The site on this phosphohistidine phosphatase from Cytophagales poses a problem of mixed chemistry. Hydrophobic side chains from helices and strands lie among glutamates, lysines and exposed backbone, so a binder has to cover greasy surface while finding partners for the polar groups it buries. The binder here is a nanobody, and every structure and binding change described is a model's prediction rather than an experimental observation.

Target sequence: MARWLYLMRHAQSAERQSGQHDKDRDLTGTGMKEAATIGHFLKKNNYDVDLIVSSAAKRAESTARLVHGILNLKTEIHVEESLYEASVRNLLELTCGLDDGFKNILLIGHNPYISYFAELLTKAEIGSMATAGLVSIQFEISKWAEVTEGSGSFENYIHPSIIE

Starting nanobody: QVQLVESGGGLVQAGGSLRLSCAASGRISESSYGGWFRQAPGKERESVAAIIGRRDIIHYADSVKGRFTISRDNSKNTVYLQMNSLKPEDTAVYYCAARGFRANRGNRLEEYWGQGTQVTVSS

This is the structural model for those sequences.
């Protein structure tokens, strides 16, 4: 019984402007292209994505909206406030609490912790993920609560420059 | 140490064919990516074709789809690019790239690049 977790770093974002809250920083034009490139790759290759879970940061939501629109998903994006400043432990706890009705979940978060989380789950030394980078992880589990350190199988790591 | 060596480039007339080979000198035990990039003069390097992950997801750039075919022979540690119906705009240096885990070297995901092979298509 396979479940898939797709860990994605939000796409390239504009630098913080004077007086702007970090949470409100949004994608650059390049970032929008990056997110679209990943979305089209997932669609072209018939990836099954049941749910997108996004950080509440604007840049993550915008990445999620682009991918969601390209995939034409039926489920609404789930915005998770705790992802904005999540540690690796928080990411694990969130993942263990995911709704078991969704077997293929795309989770959009932030470096460095999204990258560390990918390494925790797979025991692979992947390094720092590129913007809009996506690590695909397979689990042989029936429930998300079964996710633990090292329980995921690394499938691939894609990013815009290798699939554009 | 793994090294990638491209071969099969050269000069060909428009409409012709070439087959590029990319041989690895060492063994990559779990390949997560094997593919081809190209760079024409004055242009940025672009992805051409790739085989991705254990599920062998194949990607082609729109500009080569239907004309180029990527394949892999794991027994020879070699990735091939069959290029048919070549056009002058296919002229570029073609680079092989691979990403994977080295045999007997633990769990670090490593990336390797070849030196490039010139493909020139004359009209």
């Amino acid at each position: 019984m396979a479940r898939w977790l797709y860990l994605m770093r939000h796409a390239q974002s504009a630098e913080r402007q004077s007086g702007q809250h970090d949470k409100d920083r949004d994608l650059t034009g390049t970032g929008m292209k990056e997110a679209a490139t990943i979305g089209h790759f997932l669609k072209k290759n018939n990836y099954d994505v049941d749910l997108i879970v996004s950080s509440a940061a604007k840049r993550a939501e915008s990445t999620a909206r682009l991918v969601h629109g390209i995939l034409n998903l039926k489920t609404e994006i789930h915005v998770e406030e705790s992802l904005y400043e999540a540690s690796v432990r928080n990411l694990l706890e969130l993942t263990c609490g995911l709704d078991d009705g969704f077997k293929n979940i795309l989770l959009i978060g932030h470096n460095p912790y999204i990258s560390y989380f990918a390494e925790l789950l797979t025991k692979a030394e992947i390094g720092s993920m590129a913007t809009a980078g996506l690590v695909s992880i397979q689990f042989e589990i029936s429930k998300w609560a079964e996710v633990t350190e090292g329980s995921g199988s690394f499938e691939n790591y894609i990013h815009p420059s290798i699939i554009e | 140490q793994v090294q990638l060596v491209e071969s099969g480039g050269g000069l060909v007339q428009a409409g012709g064919s070439l087959r590029l080979s990319c041989a690895a000198s060492g063994r990559i035990s779990e390949s997560s990516y094997g593919g081809w990039f190209r760079q024409a003069p004055g242009k940025e390097r672009e992805s051409v074709a790739a085989i991705i992950g254990r599920r062998d997801i194949i990607h082609y750039a729109d500009s080569v789809k239907g004309r180029f075919t990527i394949s892999r022979d794991n027994s020879k540690n070699t990735v091939y690019l069959q290029m048919n119906s070549l056009k002058p705009e296919d002229t570029a240096v073609y680079y092989c790239a691979a990403r994977g885990f080295r045999a007997n070297r633990g769990n670090r995901l490593e990336e390797y690049w070849g030196q490039g092979t010139q493909v020139t298509v004359s009209s």

Residues are numbered sequentially along each chain, not by an antibody scheme. Each variant is made from, and compared with, the best design so far, called the template.

The first variant combines S32Y in CDR1 with I57A in CDR2, and it scores above the starting design. The serine touches only the target's F154, whereas tyrosine extends along that strand to N156 and Y157 and hydrogen bonds to the Y157 backbone. The smaller alanine keeps contact with target F41 and N45 but lets go of Y47.

Nearby, binder R55 settles against that Y47 and hydrogen bonds to target Y6, while the backbone of binder I58 bonds to target N45. The gain may come from the larger ring, a better-seated CDR2 or both. The variant becomes the template.

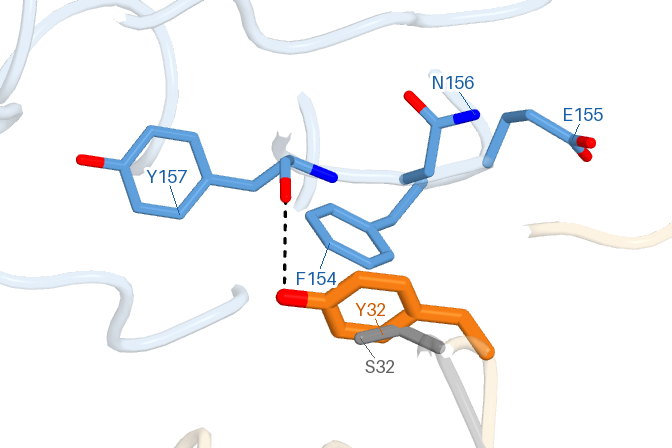
S32Y beside target F154, E155, N156 and Y157, with the old side chain in gray, the new one in orange and target residues in blue. Dashes in these pictures mark polar contacts in a single prediction; a bond that most other predictions lack is treated as absent in the text.

I58L in CDR2 together with F101L in CDR3 is computed to be favorable. Position 58 still bonds to target N45 through its backbone, and leucine at 101 covers the same target residues as phenylalanine, A124 and F154. Binder N107 loses some contact with target K123. The contacts do not explain the improvement, though they suggest that 101 need not be aromatic. Both mutations are carried forward.

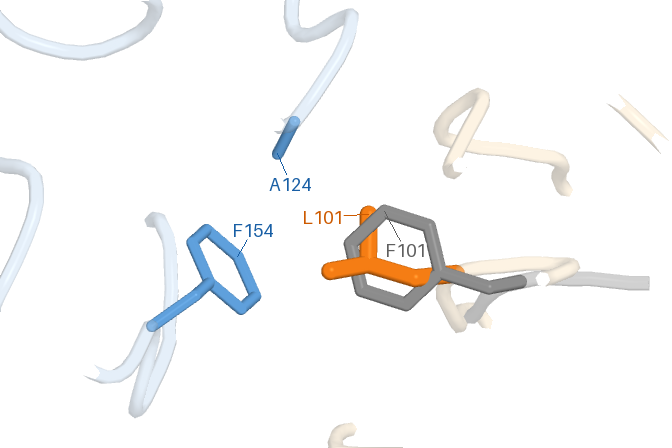
F101L with target A124 and F154.

With N107R in CDR3, predicted affinity is higher. Asparagine already lies against target A124, hydrogen bonds to the K123 backbone and pairs its own backbone with that of E125. Arginine keeps all this and also reaches the backbone of T122, while binder R99 gains contact with target I162.

Target T122 sits at the end of a helix, where backbone carbonyls often lack partners, so a long, positively charged hydrogen bond donor is a plausible fit. R107 joins the template.

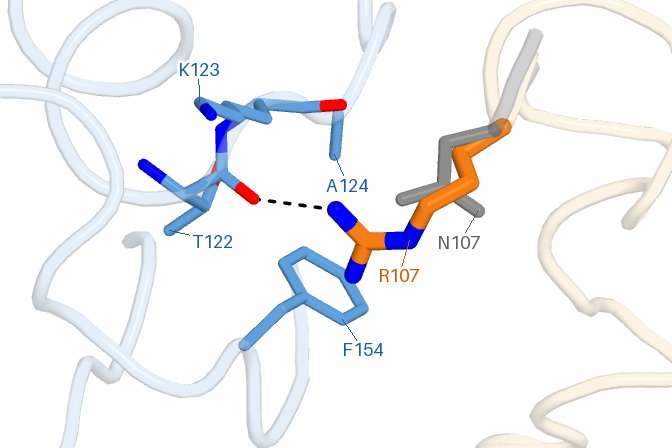
N107R with target T122, K123, A124 and F154.

Y33A in CDR1 underperforms badly in silico. The tyrosine rests against target I162, and alanine makes no lasting contact with the target. Binder framework residues F37 and S47 also lose their packing against I162, and binder Y32 slips off target Y157. The ring therefore seems to hold together a hydrophobic cradle around I162, and it stays in the template.

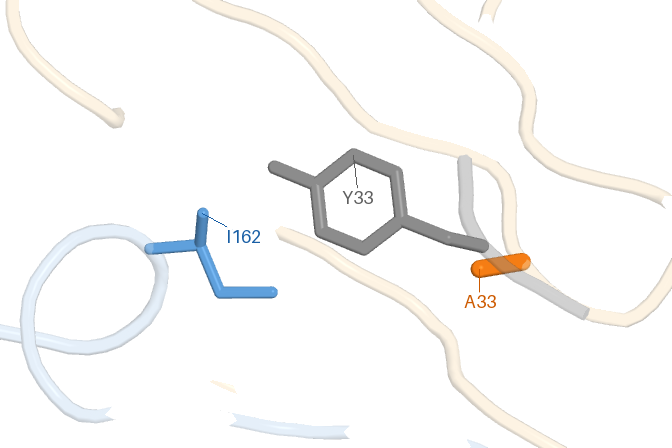
Y33A with target I162.

A variant carrying A57K and R107L is much less likely to bind, by the model. No reliable docked arrangement emerges, so only the old contacts offer clues. Lysine brings length and charge to the spot where alanine now meets target F41, N45 and Y47, and leucine has no side-chain donors for the backbone of target T122 and K123. Either change could be responsible, and neither is kept.

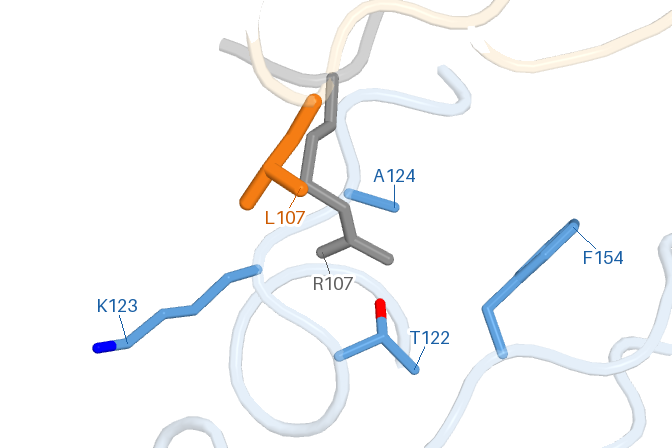
R107L, laid onto the template's pose, with target T122, K123, A124 and F154.

R105K in CDR3 scores level with the template. The arginine only grazes target E125, and the lysine has no persistent partner. Exchanging positive side chains at the fringe of the interface apparently matters little, and the template is unchanged.

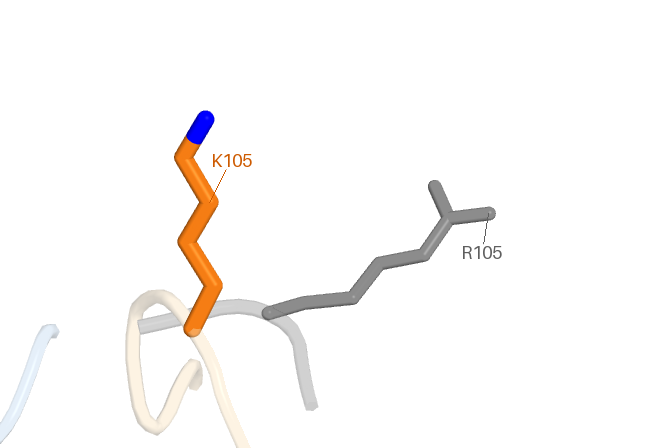
R105K, with no target residue close enough to draw.

A57N likewise leaves predicted affinity about where it is. Asparagine touches target F41, N45 and Y47, as alanine does, and adds a hydrogen bond to Y47. However, binder R55 loses its contacts with target Y6 and Y47, and binder R99 loses I162. The new bond may simply be offset by these losses, a reason to look at the neighbors whenever a mutation adds a contact. Alanine stays.

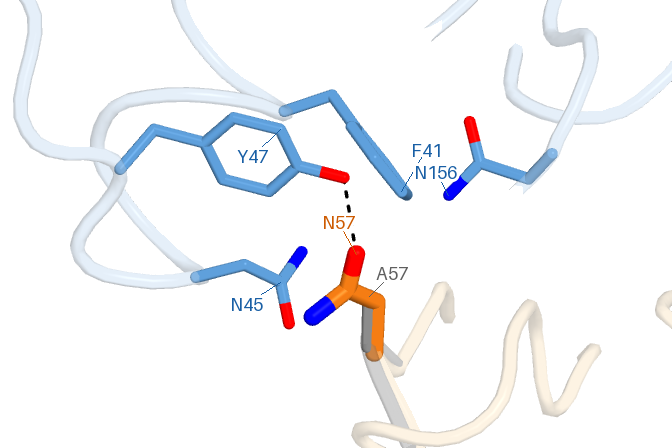
A57N with target F41, N45, Y47 and N156.

Pairing I52W in CDR2 with L109F in CDR3 is computed to be strongly unfavorable, and the model cannot place the nanobody with confidence. In the template, I52 fits among target F41, N156 and I158, while L109 lies against target I126 and makes a backbone hydrogen bond with E125. Larger, rigid rings could crowd either spot, but the two effects cannot be separated. Both aliphatic residues remain.

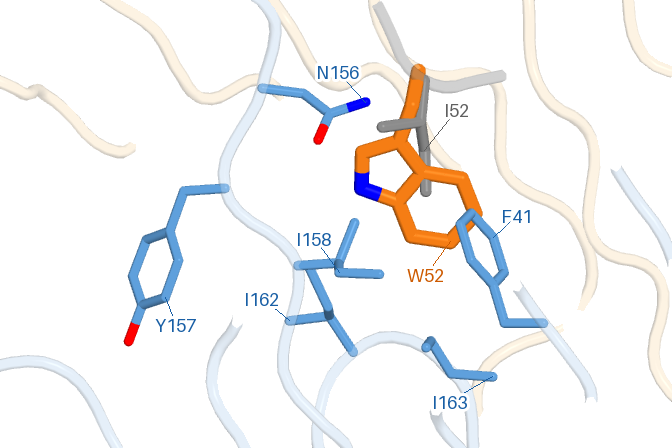
I52W with target F41, N156, Y157, I158, I162 and I163.

G53A in CDR2 scores far below the template. Glycine and alanine both merely brush target E155 and N156, and the differences appear elsewhere. Neighboring binder R54 loses its hydrogen bond to the target's F154 backbone and the bond from its own backbone to E155, while binder S47 loses packing against target I162. Glycine probably permits a loop shape or close approach that even a methyl group disturbs, so it is retained.

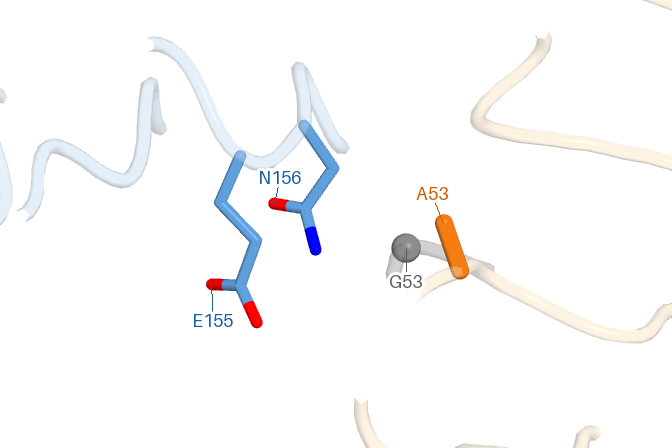
G53A with target E155 and N156.

When I52R accompanies G53A, predicted affinity is again far lower than the template's, this time without a trustworthy model of the complex. Arginine would push a charge between target F41 and I158, where isoleucine offers a hydrophobic match. That looks costly, but G53A alone already brings a large drop, so the arginine's share is unknown. The pair is discarded.

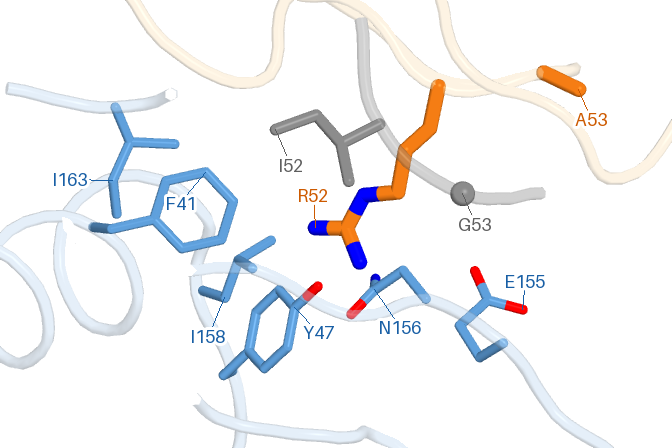
I52R and G53A, laid onto the template's pose, with target F41, Y47, E155, N156, I158 and I163.

R108K in CDR3 is computed to be roughly neutral. Lysine lies along target E125 just as arginine does, and binder L109 picks up contact with target Y157. Either long, positive side chain seems to serve beside this glutamate, and the template keeps its arginine.

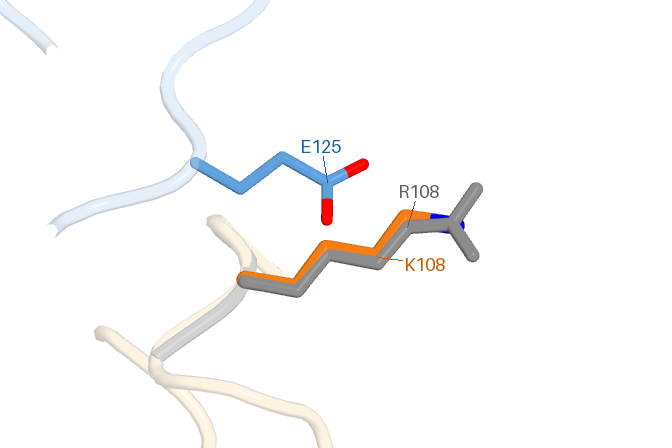
R108K with target E125.

The combination of R55Q in CDR2 and R99S in CDR3 underperforms by a wide margin in silico. R55 lies against target W4 and Y47 and hydrogen bonds to Y6, in keeping with arginine's liking for aromatic rings. Glutamine retains only the bond from its backbone to target E155. Serine at 99 gives up the hydrogen bond to target H159 and the contact with I162, against which binder S47 also stops packing.

A salt bridge forms between binder R108 and target E125, but evidently does not make up the difference. Both shortened side chains may contribute to the drop, and neither is adopted.

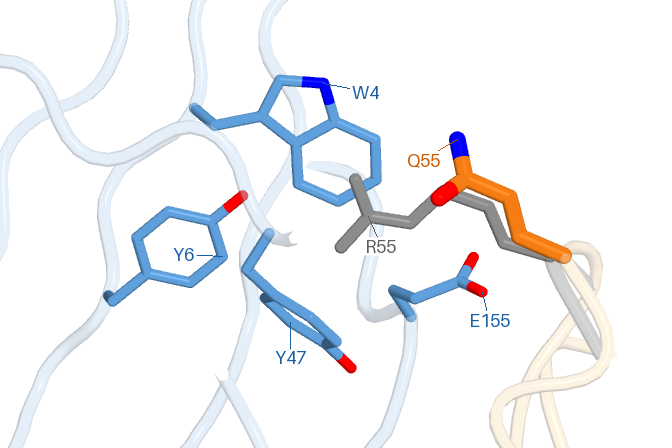
R55Q with target W4, Y6, Y47 and E155.

By the model, R55Y with R107E makes binding much less likely, and the nanobody's placement becomes uncertain. Tyrosine replaces a flexible cation among the target's W4, Y6 and Y47 with a stiff, neutral ring. Glutamate puts negative charge near the backbone carbonyls of target T122 and K123, to which it cannot donate hydrogen bonds. Both are plausible liabilities, and the template stands.

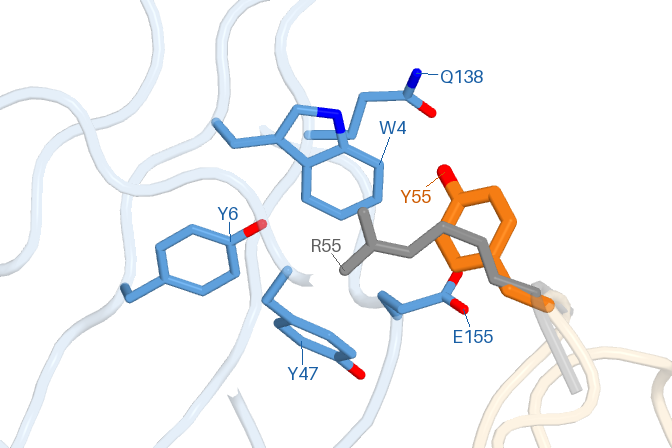
R55Y, laid onto the template's pose, with target W4, Y6, Y47, Q138 and E155.

R55Y paired with R107H also scores far below the template, though here there are contacts to inspect. Tyrosine holds on to target W4 but loses Y6, Y47 and E155. Histidine preserves just the backbone pairing with target E125, without reaching T122, K123 or A124.

Binder R54 and R99 shed contacts too, while binder H59 gains one with target F41. Neither ring reproduces its arginine's interactions, although the cost cannot be assigned to one position. Both arginines stay.

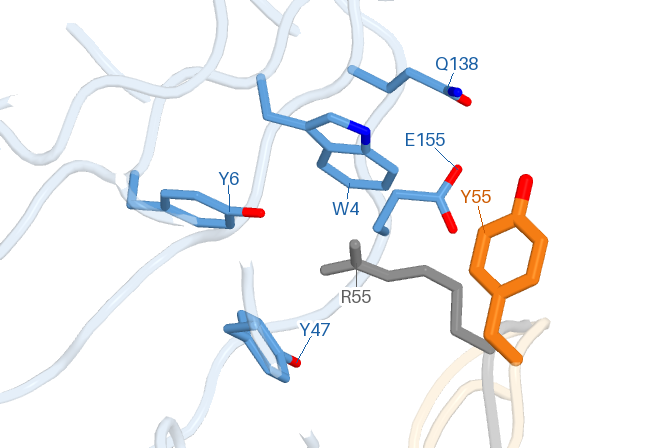
R55Y with target W4, Y6, Y47, Q138 and E155.

Predicted affinity is much lower with H59L in CDR2. Histidine hydrogen bonds to the backbone of target I163 and touches both I163 and E164, whereas leucine keeps only the nonpolar contact with I163. Binder F37 and S47 also lose their packing against target I162. The histidine likely pins the target's C-terminal segment against the framework, a job that hydrophobicity alone does not do. It remains in place.

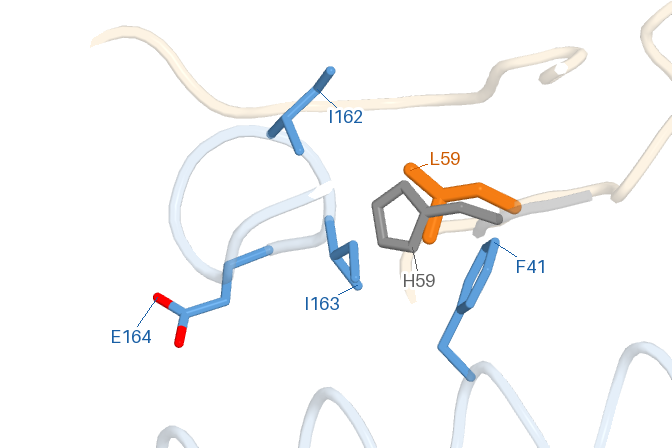
H59L with target F41, I162, I163 and E164.

Y32N with A57T is computed to be highly unfavorable. Asparagine at 32 touches only target F154, giving up N156 and Y157. Threonine at 57 keeps alanine's contacts and adds a hydrogen bond to target Y47, while binder R55 loses its bond to Y6. In CDR3, binder R99 switches from target H159 to the Y157 backbone, and binder L109 gains target F154 and Y157.

Since A57N makes a similar trade at 57 without penalty, the missing ring is the likelier cause, though threonine's branched shape could also matter. Neither mutation is kept.

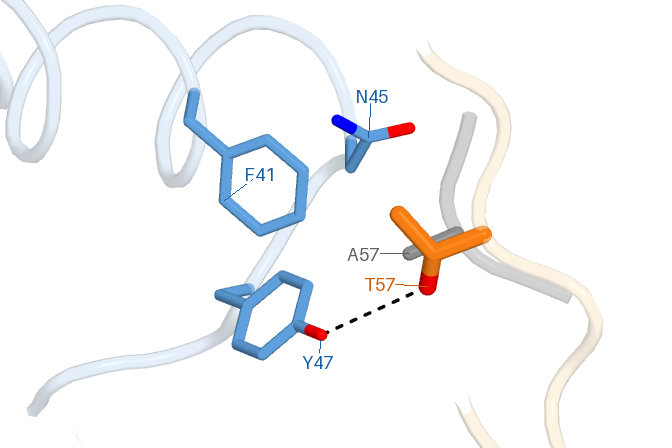
A57T with target F41, N45 and Y47.

R99P and R108I, both in CDR3, together underperform severely in silico and yield no dependable binding geometry. Proline cannot supply arginine's hydrogen bond to target H159 and may distort the base of the loop. Isoleucine removes the positive charge beside target E125, which the tolerated lysine preserves. Their separate costs are unknown, and the template is unchanged.

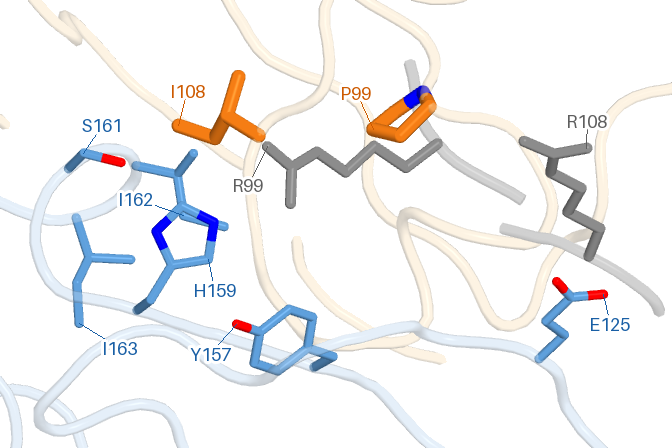
R99P and R108I, laid onto the template's pose, with target E125, Y157, H159, S161, I162 and I163.

The best design overall carries S32Y, I57A, I58L, F101L and N107R. It scores far above the starting nanobody, and its interface is predicted with confidence, although binder K65 sits close to the like-charged target K44.

Final nanobody: QVQLVESGGGLVQAGGSLRLSCAASGRISESYYGGWFRQAPGKERESVAAIIGRRDALHYADSVKGRFTISRDNSKNTVYLQMNSLKPEDTAVYYCAARGLRANRGRRLEEYWGQGTQVTVSS

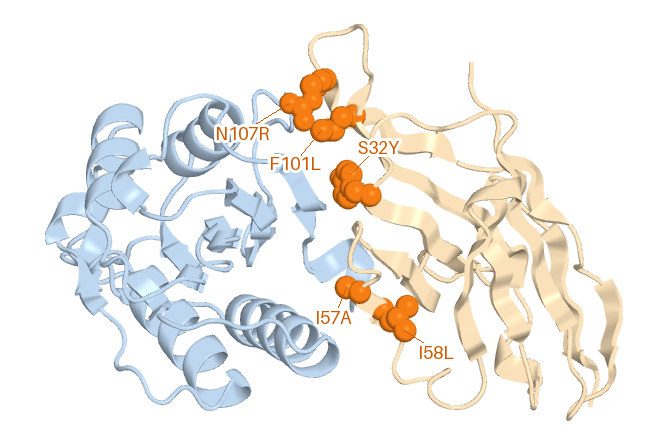
The final complex, with the target in pale blue, the binder in pale orange and side chains that differ from the start as orange spheres.

On this target, the predictions favor hydrophobic cover combined with hydrogen bonds to exposed backbone. The clearest preferences, from single mutations, are for binder Y33 against target I162, H59 at the target's I163 backbone, R107 at the backbone of target T122 and K123, and glycine at binder position 53, which appears to position R54 against target F154 and E155.

Paired mutations give less certain support to binder Y32 along the target's F154 to Y157 strand, R55 among the target's aromatic rings and R99 at target H159. Aliphatic residues suit binder positions 52, 101 and 109, alanine or asparagine fits at 57, and either arginine or lysine serves at 105 and 108. The predictions argue against enlarging G53, trimming Y33 or making H59 nonpolar. More tentatively, they discourage bulk or charge at 52, extra bulk at 109, and replacing the arginines at 55, 99 and 107 with side chains that lack their reach and hydrogen bond donors.